Tuning an antibody Fv against TusB

A histidine sits on a short helical stretch of TusB from Serratia proteamaculans, offering a ring that can both pack against a partner and form hydrogen bonds. Nearby lie glycines, leucines and small polar residues. What should an antibody bring to such a surface?

Target sequence: MLYTLSRSPTQCDLPALLRLTAAGDDLLLLQDGVLAGLAGSAHLELLLNAPISLYALQDDLEARGLTGHFSHKITVIGYNHFVELTEKHRSQMSW

Starting Fv: VH: EVQLVQSGAEVKKPGESLKISCKGSGYTSTGDIIGWVRQMPGKGLEWMGLIIPNYGYTEYSPSFQGQVTISADKSITTAYLQWSSLKASDTAMYYCARDTQSGLSYPQSWGQGTLVTVSS VL: DIVMTQTPLSSPVTLGQPASISCRSSQSVVGLFGRNALSWLQQRPGQPPRLLIYEASNRFSGVPDRFSGSGAGTDFTLKISRVEAEDVGVYYCMQTAELPHTFGGGTKVEIK

Modelled complex:
């Protein structure tokens, strides 16, 4: 399953999303969802403890001025890699 | 150009509430990150937390979680630090600092400081 | 939390002579894209802090070239090539690689 998070973690139930995840799932942070990846944040610790691979869209980080605050533990990707993630999974869920 | 102007010095008694402000100018509120820093008399700098006003997103240092509230009013480019019940140990200088819109993580602009004195 | 350790605590210096301040972090402060998220701040007596150096070695706008920063990863140095009277104050390193952001304990530079 590919999950996408486009809302701030303060505006959604992040623990509820993470209960749905299993090994082999991917989570992509995009738009305001990139706020979940700030280095050292409690939101990031929740993500890192889940059995899921983490990605974030570089353009969304840059548009928000967050690059310098973002965790190096999340894989930052461009559009080509985003397309590859969507092709890897047969189903997606926007959170 | 970029300026952060803090509210004036405060003399308070234990148990009183307080809200101090940090007003910015010379920049847009988009992408701004405002941090708060405490300096107790004769001591070093302590990071208290931050706010990203455009998203209403706050993070606190564990040492200050539940001790203060950080907030902002982006319509007037102002960040706030507040206590519901002051203690004598809250006596300190408080600074606000701003990261630029460049996306780099360093405090380029600093307010002049607000001295808070709490004594019975 | 990343602990930042500064040495020396105090650095009395003769005018015109160099000063060197060390900062060590308990873990790497290398962030996204390999950046050293390490800043040096100066606090003159009675004044707010001001930024001197960002990303370990870049002088901020308006900072004299007698200030230089070096280091990477966990070990960083601020040097003042020729100390002037206006350089008296306390110098702090600060990491912004992860939350909570943390400061070193400070180094007081004074004229002897």
């Amino acid at each position: 399953m590919l999950y996408t998070l486009s809302r701030s973690p303060t505006q959604c139930d992040l623990p509820a999303l993470l209960r749905l995840t299993a090994a082999g799932d991917d989570l992509l942070l995009l738009q305001d969802g990139v706020l979940a990846g700030l280095a050292g944040s409690a939101h990031l610790e929740l993500l890192l403890n889940a059995p899921i691979s983490l990605y974030a869209l570089q353009d969304d980080l840059e548009a928000r001025g967050l690059t310098g605050h973002f965790s190096h533990k999340i894989t930052v990707i461009g559009y080509n890699h985003f397309v590859e993630l969507t092709e890897k999974h047969r189903s997606q869920m926007s959170w | 150009e970029v300026q952060l102007v803090q509210s004036g010095a405060e003399v308070k008694k234990p148990g009183e509430s307080l809200k101090i402000s940090c007003k910015g100018s010379g920049y847009t509120s988009t992408g701004d990150i405002i941090g708060w820093v405490r300096q107790m008399p004769g001591k070093g700098l302590e990071w208290m937390g931050l706010i990203i006003p455009n998203y209403g997103y706050t993070e606190y240092s564990p040492s200050f979680q539940g001790q203060v509230t950080i907030s902002a009013d982006k319509s007037i480019t102002t960040a706030y630090l507040q206590w519901s019940s002051l203690k004598a140990s809250d006596t300190a200088m408080y600074y606000c600092a701003r990261d630029t819109q460049s996306g780099l993580s360093y405090p380029q602009s600093w307010g002049q400081g607000t001295l808070v004195t709490v004594s019975s | 939390d990343i602990v930042m350790t500064q040495t020396p605590l105090s650095s009395p210096v003769t005018l015109g002579q160099p000063a060197s301040i060390s900062c060590r972090s308990s873990q790497s402060v290398v962030g996204l894209f390999g950046r050293n998220a390490l800043s040096w701040l100066q606090q003159r007596p009675g004044q707010p802090p001001r930024l001197l150096i960002y990303e370990a070695s870049n002088r901020f706008s308006g900072v004299p070239d007698r200030f230089s920063g070096s280091g990477a990863g966990t070990d960083f140095t601020l040097k003042i090539s020729r100390v002037e009277a206006e350089d008296v104050g306390v110098y702090y390193c600060m990491q912004t690689a992860e939350l909570p952001h943390t400061f070193g304990g400070g180094t007081k530079v004074e004229i002897k």

Every structure here is computed, and every binding outcome is inferred from those models, with nothing measured. Antibody residues are marked HC (heavy chain) or LC (light chain), and unmarked residues belong to TusB. Numbering runs sequentially along each chain. The starting Fv is the current lead as we begin.

1. Would you expect HC Y55A to help this antibody engage TusB? Prediction: No, engagement seems unaffected. In CDR-H2, the tyrosine lies against Asp32, Leu35 and Arg64, whereas alanine makes a backbone hydrogen bond to Ser8. Its HC neighbours gain contacts with Pro9, Thr10 and Leu35, perhaps offsetting both the missing ring and the hydrogen bonds lost at Gly68 and His69. We keep the starting Fv.

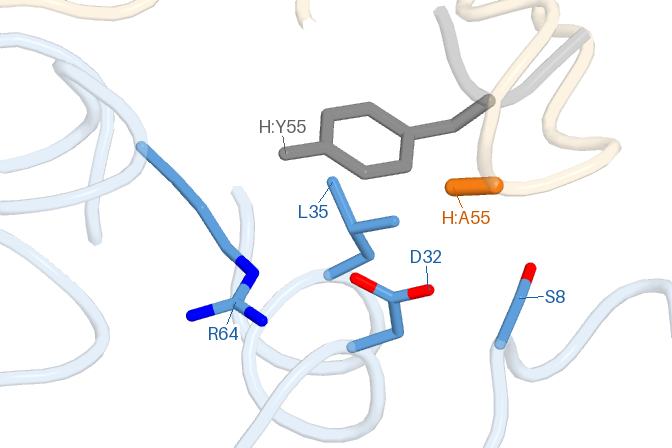
HC Y55A, with the old side chain gray, the new one orange, and target Ser8, Asp32, Leu35 and Arg64 blue. In every panel, a dashed line is a polar contact in that particular model; a bond that most other predictions lack is treated as absent in the text.

2. Would the LC A97Y mutant bind more weakly than the current lead, or more strongly? Prediction: Far more weakly, most likely. This CDR-L3 alanine only grazes Ala39, and with tyrosine the antibody cannot be placed reliably. There is probably no room for a large ring, so alanine stays.

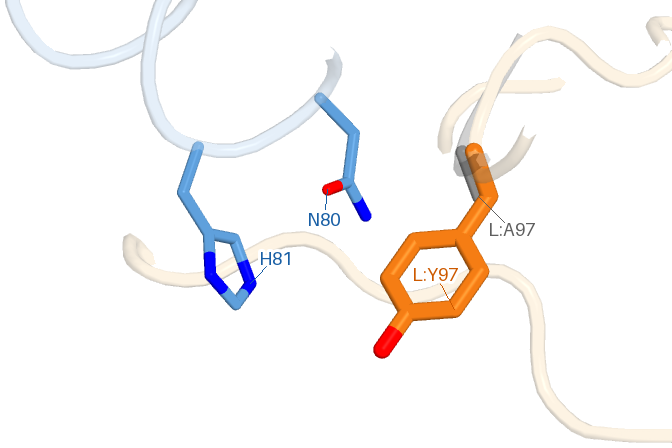
LC A97Y near target Asn80 and His81, with the earlier antibody superposed on the mutant's pose.

3. Does combining HC Y57T, HC D99N and LC L32K enhance binding? Prediction: No, it greatly reduces binding. In the current lead, HC Tyr57 of CDR-H2 spans Thr10, Leu35, Leu38 and His43, HC Asp99 of CDR-H3 hydrogen-bonds to His69, and LC Leu32 of CDR-L1 meets Phe70 and Val76. The mutant has no dependable pose and is dropped. Lost hydrophobic packing is a plausible cause, though we cannot single out a mutation.

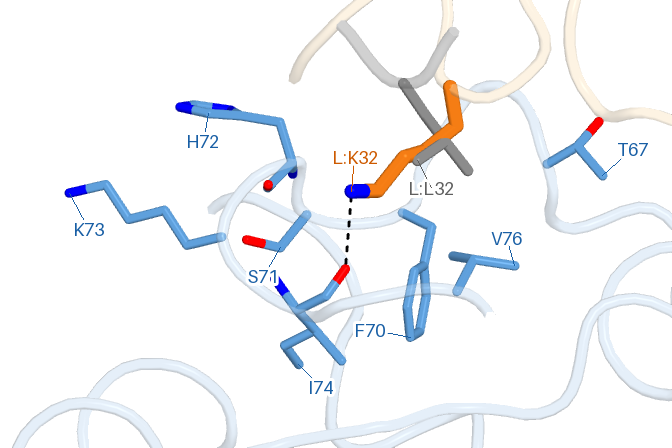
LC L32K among target residues including Phe70, His72 and Val76.

4. Can you tell me if HC N54R with LC F33Y compromises binding? Prediction: It doesn't; it strengthens it. HC position 54, in CDR-H2, makes no lasting target contact before or after. The CDR-L1 ring at LC position 33 stays against Thr67 but leaves Val76. These contacts do not explain the gain. The double mutant becomes the current lead.

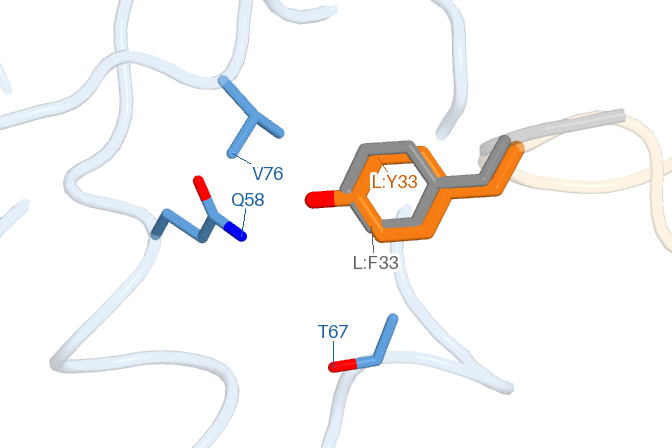
LC F33Y with target Gln58, Thr67 and Val76.

5. Would HC I33V strengthen the antibody's grip? Prediction: No, binding stays roughly where it was. Valine, one carbon smaller, preserves this CDR-H1 contact with His69, so either branched side chain seems adequate. New CDR-H3 contacts with Gly65 and Gly68 bring no clear benefit, and the current lead stands.

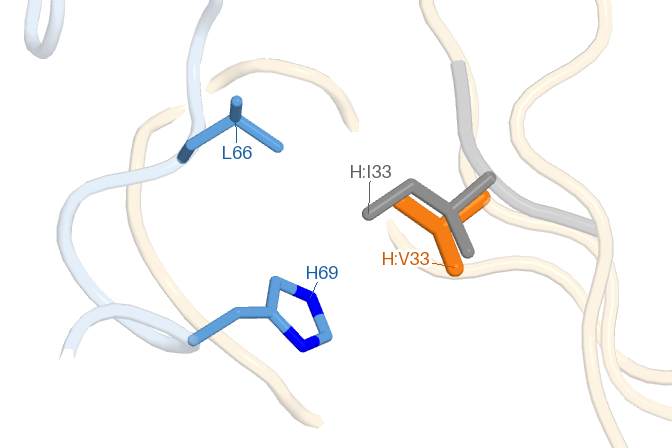
HC I33V beside target Leu66 and His69.

6. How would you rate HC S105A: helps, hurts, or neutral? Prediction: Helps. In the current lead, this CDR-H3 serine rests on Gly68 and His69 and hydrogen-bonds to the latter. Alanine keeps the packing without the bond, while LC Leu32 loses a contact with His72. Burying a hydroxyl means stripping away its water, and perhaps the bond never repaid that cost. We carry alanine forward.

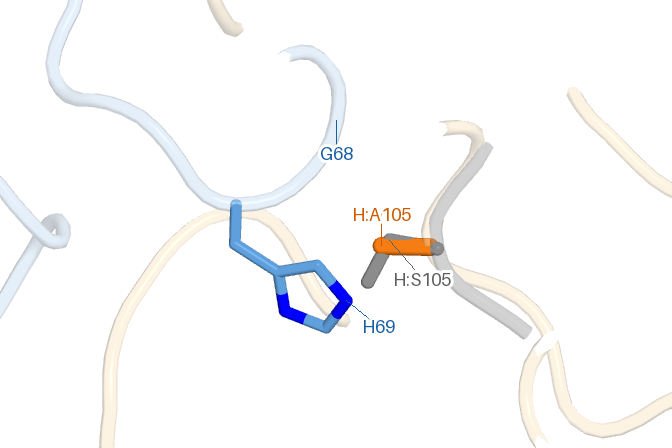
HC S105A beside target Gly68 and His69.

7. Would you expect HC I33V, HC Q108E and LC H101Y together to aid engagement? Prediction: Yes, they should help. In CDR-L3, LC His101 scarcely reaches His69, but the longer tyrosine packs against it and forms a hydrogen bond. HC Val33 still touches His69, and HC position 108 of CDR-H3 has no stable contact either way. Tyrosine is the tempting explanation, though this mutant does not isolate it. All three mutations join the current lead.

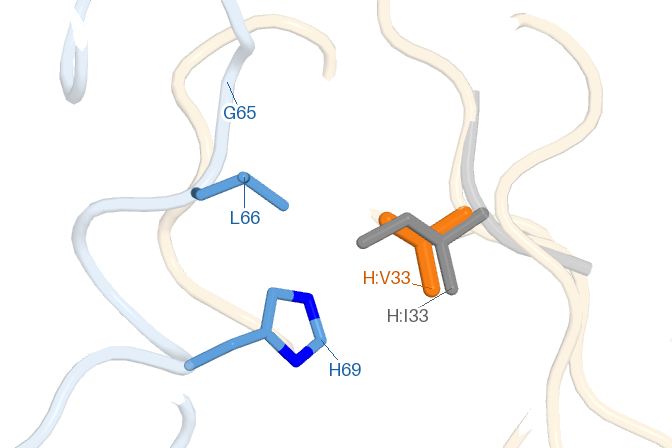
HC I33V with target Gly65, Leu66 and His69.

8. Would a mutant with HC Y57D, HC D99H and LC L99Q bind more weakly or more strongly? Prediction: Much more weakly, most likely. HC Asp57 hydrogen-bonds to Ser8 and Thr10 but abandons Leu35, Leu38 and His43. HC His99 touches His69 without the old hydrogen bond, while LC Gln99 in CDR-L3 retains the backbone bond to Ala39. New polar contacts may be poor compensation for a ring covering leucines. None of these mutations is kept.

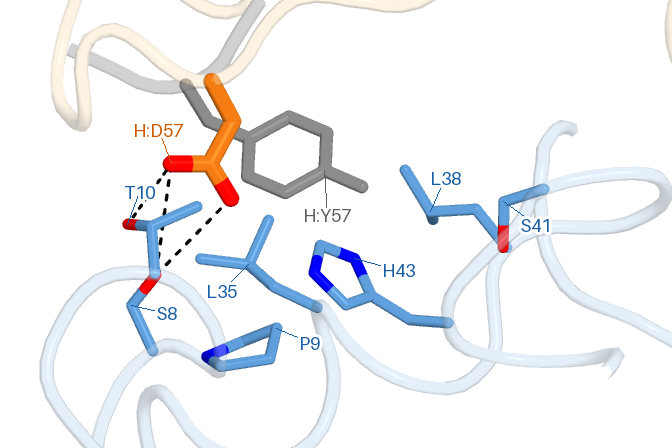
HC Y57D among target residues including Ser8, Thr10, Leu35 and His43.

9. Does HC S29F with HC L104K enhance binding? Prediction: No, binding is essentially unaltered. HC position 29 in CDR-H1 still lacks a steady contact, and HC position 104 in CDR-H3 still only brushes Gly68. Notice that HC Asp99 loses its hydrogen bond to His69 at no net cost, possibly offset by gains such as a bond from HC Tyr57 to His43. The current lead is unchanged.

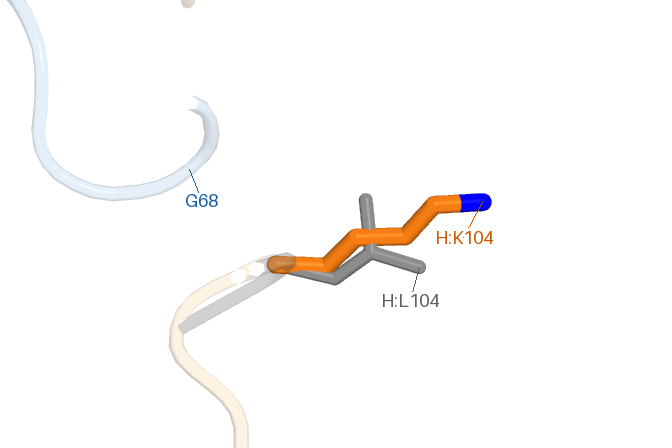
HC L104K beside target Gly68.

10. Do HC E59L, HC A105W and LC V30Q together compromise binding? Prediction: Yes, severely. Beforehand, HC Glu59 of CDR-H2 rests on Ser41, HC Ala105 sits against Gly68 and His69, and LC Val30 of CDR-L1 skims His72. Afterwards there is no trustworthy pose to inspect. Tryptophan may overfill a space that suits alanine, although the other mutations could contribute. We discard the set.

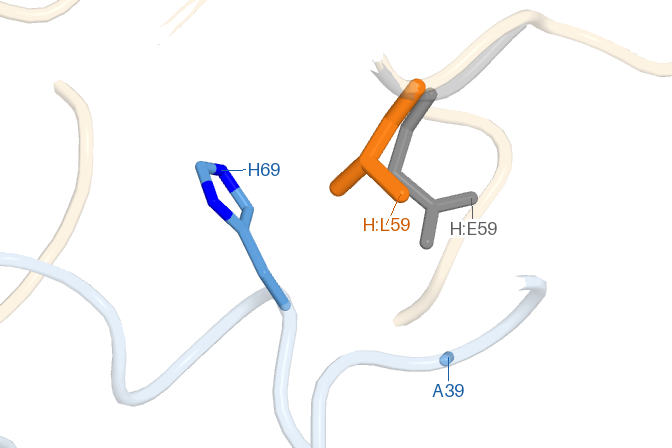
HC E59L near target Ala39 and His69, with the earlier antibody superposed on the mutant's pose.

11. Would HC D99A, HC G103E and LC L32R tighten the grip? Prediction: No, they weaken it drastically. They remove the carboxylate bonded to His69, replace the CDR-H3 glycine whose backbone pairs with Gly68, and put a charge where leucine met Phe70 and Val76. Any of these could matter, and the modelled pose is too uncertain to say which. We keep the current lead.

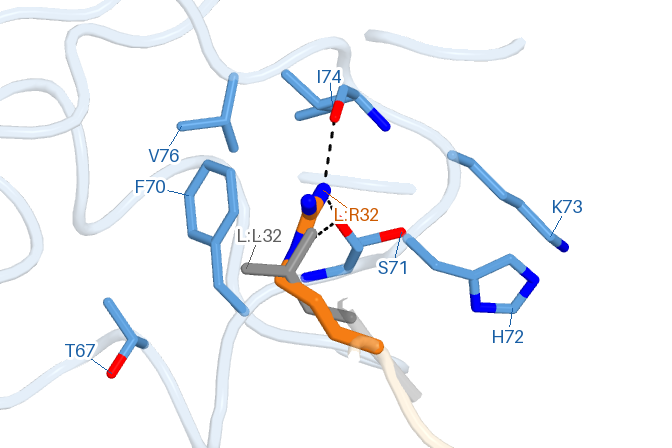
LC L32R among target residues including Thr67, Phe70 and Val76.

12. How would you rate HC G103H, HC L104T and LC L99Y: helpful, harmful, or neutral? Prediction: Neutral. HC His103 loses the backbone bond to Gly68, but HC Ser102 takes it up, and HC position 104 stays marginal. LC Tyr99 keeps leucine's backbone bond to Ala39 and its packing against Gly40 and Ser41, adding Leu38 and a hydrogen bond to His69. Packing lost elsewhere, at Thr10 and Gly68, may cancel the gains. The mutations are not adopted.

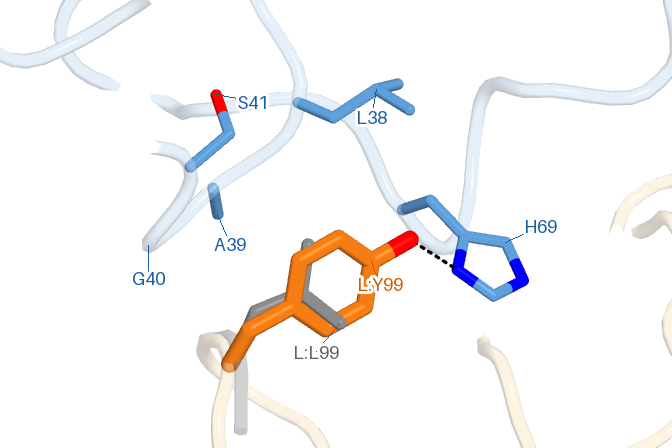
LC L99Y with target Leu38, Ala39, Gly40, Ser41 and His69.

13. Would you expect HC Y57N with LC Y101T to help engagement? Prediction: No, they should hinder it badly. HC Asn57 touches Thr10 and hydrogen-bonds to His43 but no longer covers Leu35 or Leu38. LC Thr101 loses hold of His69. Small polar side chains apparently lack the reach and surface of these rings, though we cannot divide the blame. Both tyrosines stay.

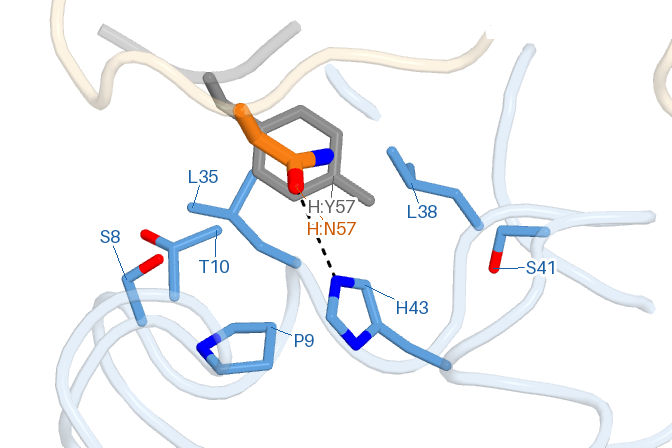
HC Y57N among target residues including Thr10, Leu35, Leu38 and His43.

14. Would LC L32W, LC T96L and LC Y101H make binding weaker or stronger? Prediction: Far weaker, most likely. LC Trp32 keeps Val76 but trades Phe70 for Thr67 and His72. LC Leu96 in CDR-L3 loses a faint contact with Gly68, and LC His101 hardly reaches His69. HC Ala105 also comes away from Gly68 and His69, suggesting that added bulk unseats the neighbouring loop. The current lead stands.

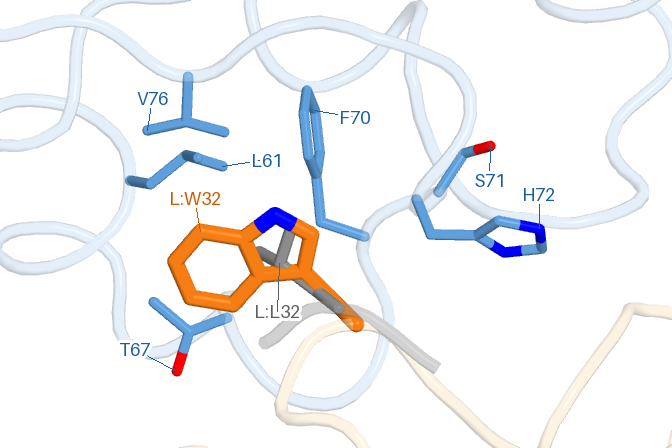
LC L32W among target residues including Thr67, Phe70, His72 and Val76.

15. Does the mutant carrying HC Y57M, LC Y33E and LC A97I enhance binding? Prediction: No, it reduces binding sharply. The mutations remove the rings lying on the Leu35 patch and on Thr67, and enlarge the alanine beside Ala39. No credible pose emerges. Crowding at LC position 97 would agree with mutant 2, but either missing ring could also matter. We leave all three behind.

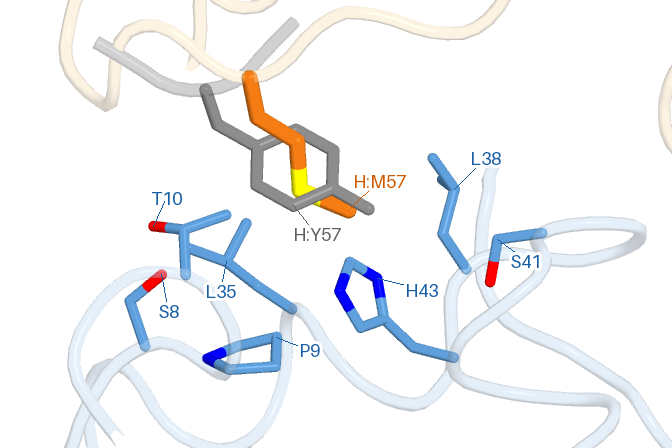
HC Y57M among target residues including Thr10, Leu35 and Leu38.

16. Can you tell me if LC N36L with LC Y101H compromises binding? Prediction: No, binding is intact. LC position 36 in CDR-L1 has no steady contact in either form, and LC His101 gives up tyrosine's packing and hydrogen bond with His69. LC Tyr33 leaves Thr67, but LC Leu32 and LC Arg35 engage it, and HC Thr30 bonds to the Ala63 backbone. These shifts may compensate, so LC Tyr101 does not look indispensable. The current lead is retained.

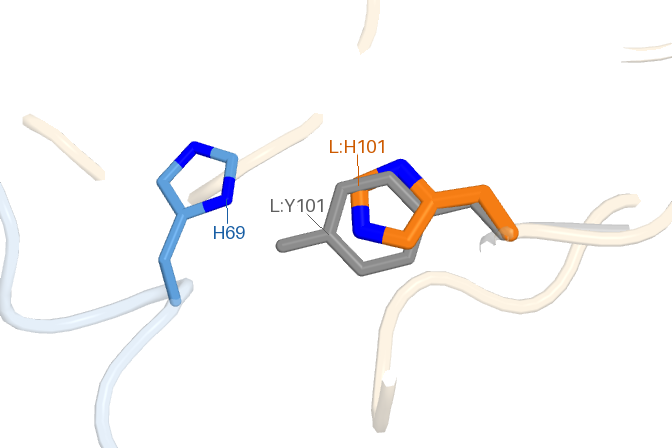
LC Y101H beside target His69.

17. Would HC Y57Q, HC Q101H and LC Y101L strengthen the hold on TusB? Prediction: No, they weaken it greatly. HC Gln101 in CDR-H3 has no stable contact to lose, whereas the tyrosines cover the Leu35 patch and His69. The mutant cannot be positioned with confidence, but losing both rings is a plausible cause, as in mutant 13. It is set aside.

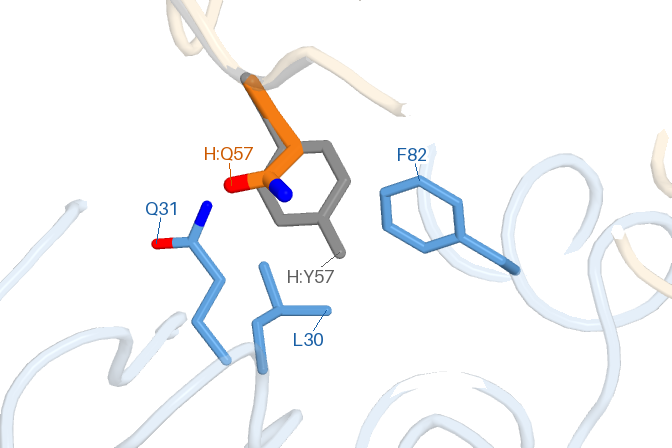
HC Y57Q near target Leu30, Gln31 and Phe82, with the earlier antibody superposed on the mutant's pose.

18. What about HC S102G: helps, hurts, or neutral? Prediction: Neutral. Neither residue makes a persistent target contact from this CDR-H3 position, and any flexibility that glycine adds seems to matter little. Serine stays.

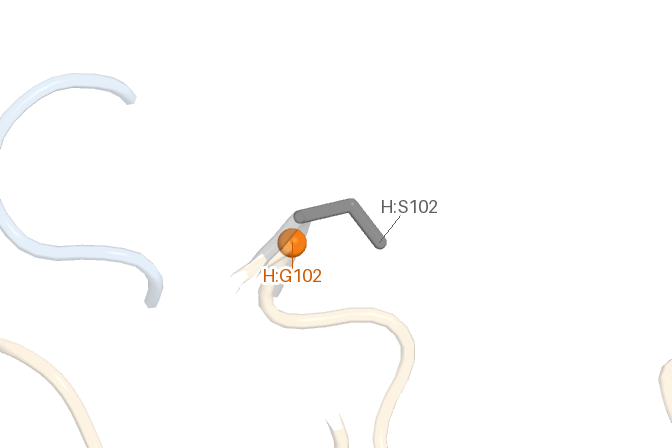
HC S102G, with no target residue close enough to draw.

19. Would you expect HC V33L, LC L32I and LC Y33F to help the antibody engage? Prediction: No, they should hinder engagement. HC Leu33 still meets His69. LC Ile32 keeps Phe70 but exchanges Val76 for Thr67, while LC Phe33 touches both Thr67 and Val76. Such similar contacts do not clearly explain the loss, though side-chain shape may play a part. We decline these mutations.

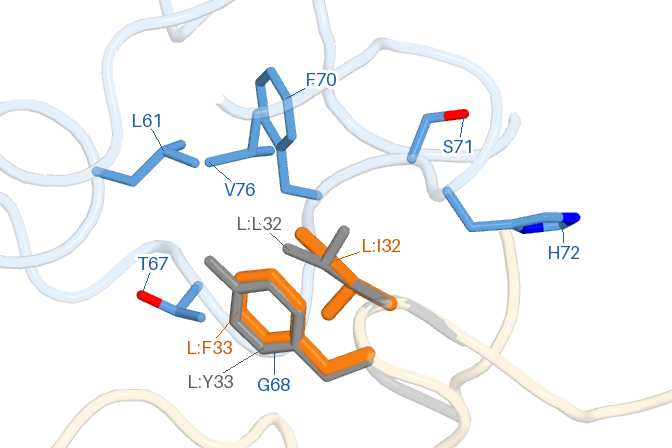
LC L32I and LC Y33F among target residues including Thr67, Phe70 and Val76.

The best design overall is mutant 7, carrying HC I33V, N54R, S105A and Q108E with LC F33Y and H101Y. It is predicted to bind far better than the starting Fv, and its interface is modelled with confidence.

Final Fv: VH: EVQLVQSGAEVKKPGESLKISCKGSGYTSTGDVIGWVRQMPGKGLEWMGLIIPRYGYTEYSPSFQGQVTISADKSITTAYLQWSSLKASDTAMYYCARDTQSGLAYPESWGQGTLVTVSS VL: DIVMTQTPLSSPVTLGQPASISCRSSQSVVGLYGRNALSWLQQRPGQPPRLLIYEASNRFSGVPDRFSGSGAGTDFTLKISRVEAEDVGVYYCMQTAELPYTFGGGTKVEIK

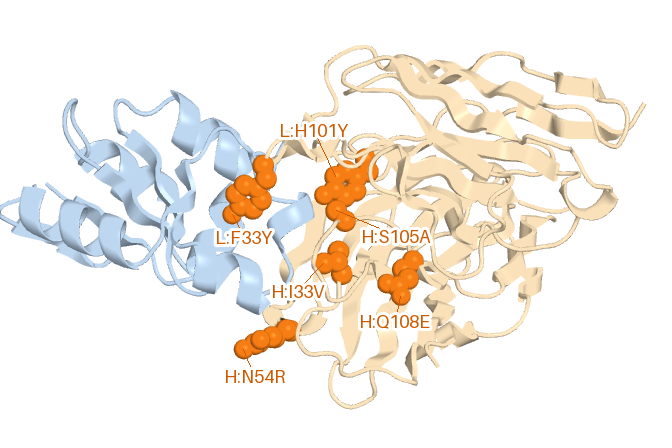
The final complex, with TusB pale blue, the antibody pale orange, and side chains that differ from the start as orange spheres.

So what does TusB want from a binder? Around Gly68 and His69, the predictions favor a close fit, with alanine at HC position 105 and valine or isoleucine at HC position 33. HC Asp99 and LC Tyr101 supply hydrogen bonds to His69, although either bond can be lost when other contacts shift.

On the flanks, they favor tyrosine at HC position 57 over Leu35 and Leu38, leucine at LC position 32 against Phe70 and Val76, and tyrosine at LC position 33 on Thr67. Backbone hydrogen bonds to Gly68 and Ala39 complete the interface, the latter from LC position 99, which accommodates leucine or tyrosine.

The predictions argue most directly against bulk at LC position 97. With less certainty, because those mutations came in groups, they also disfavor bulk at HC position 105, charge or a large ring at LC position 32, replacing HC Asp99, and giving up the aromatic ring of HC Tyr57.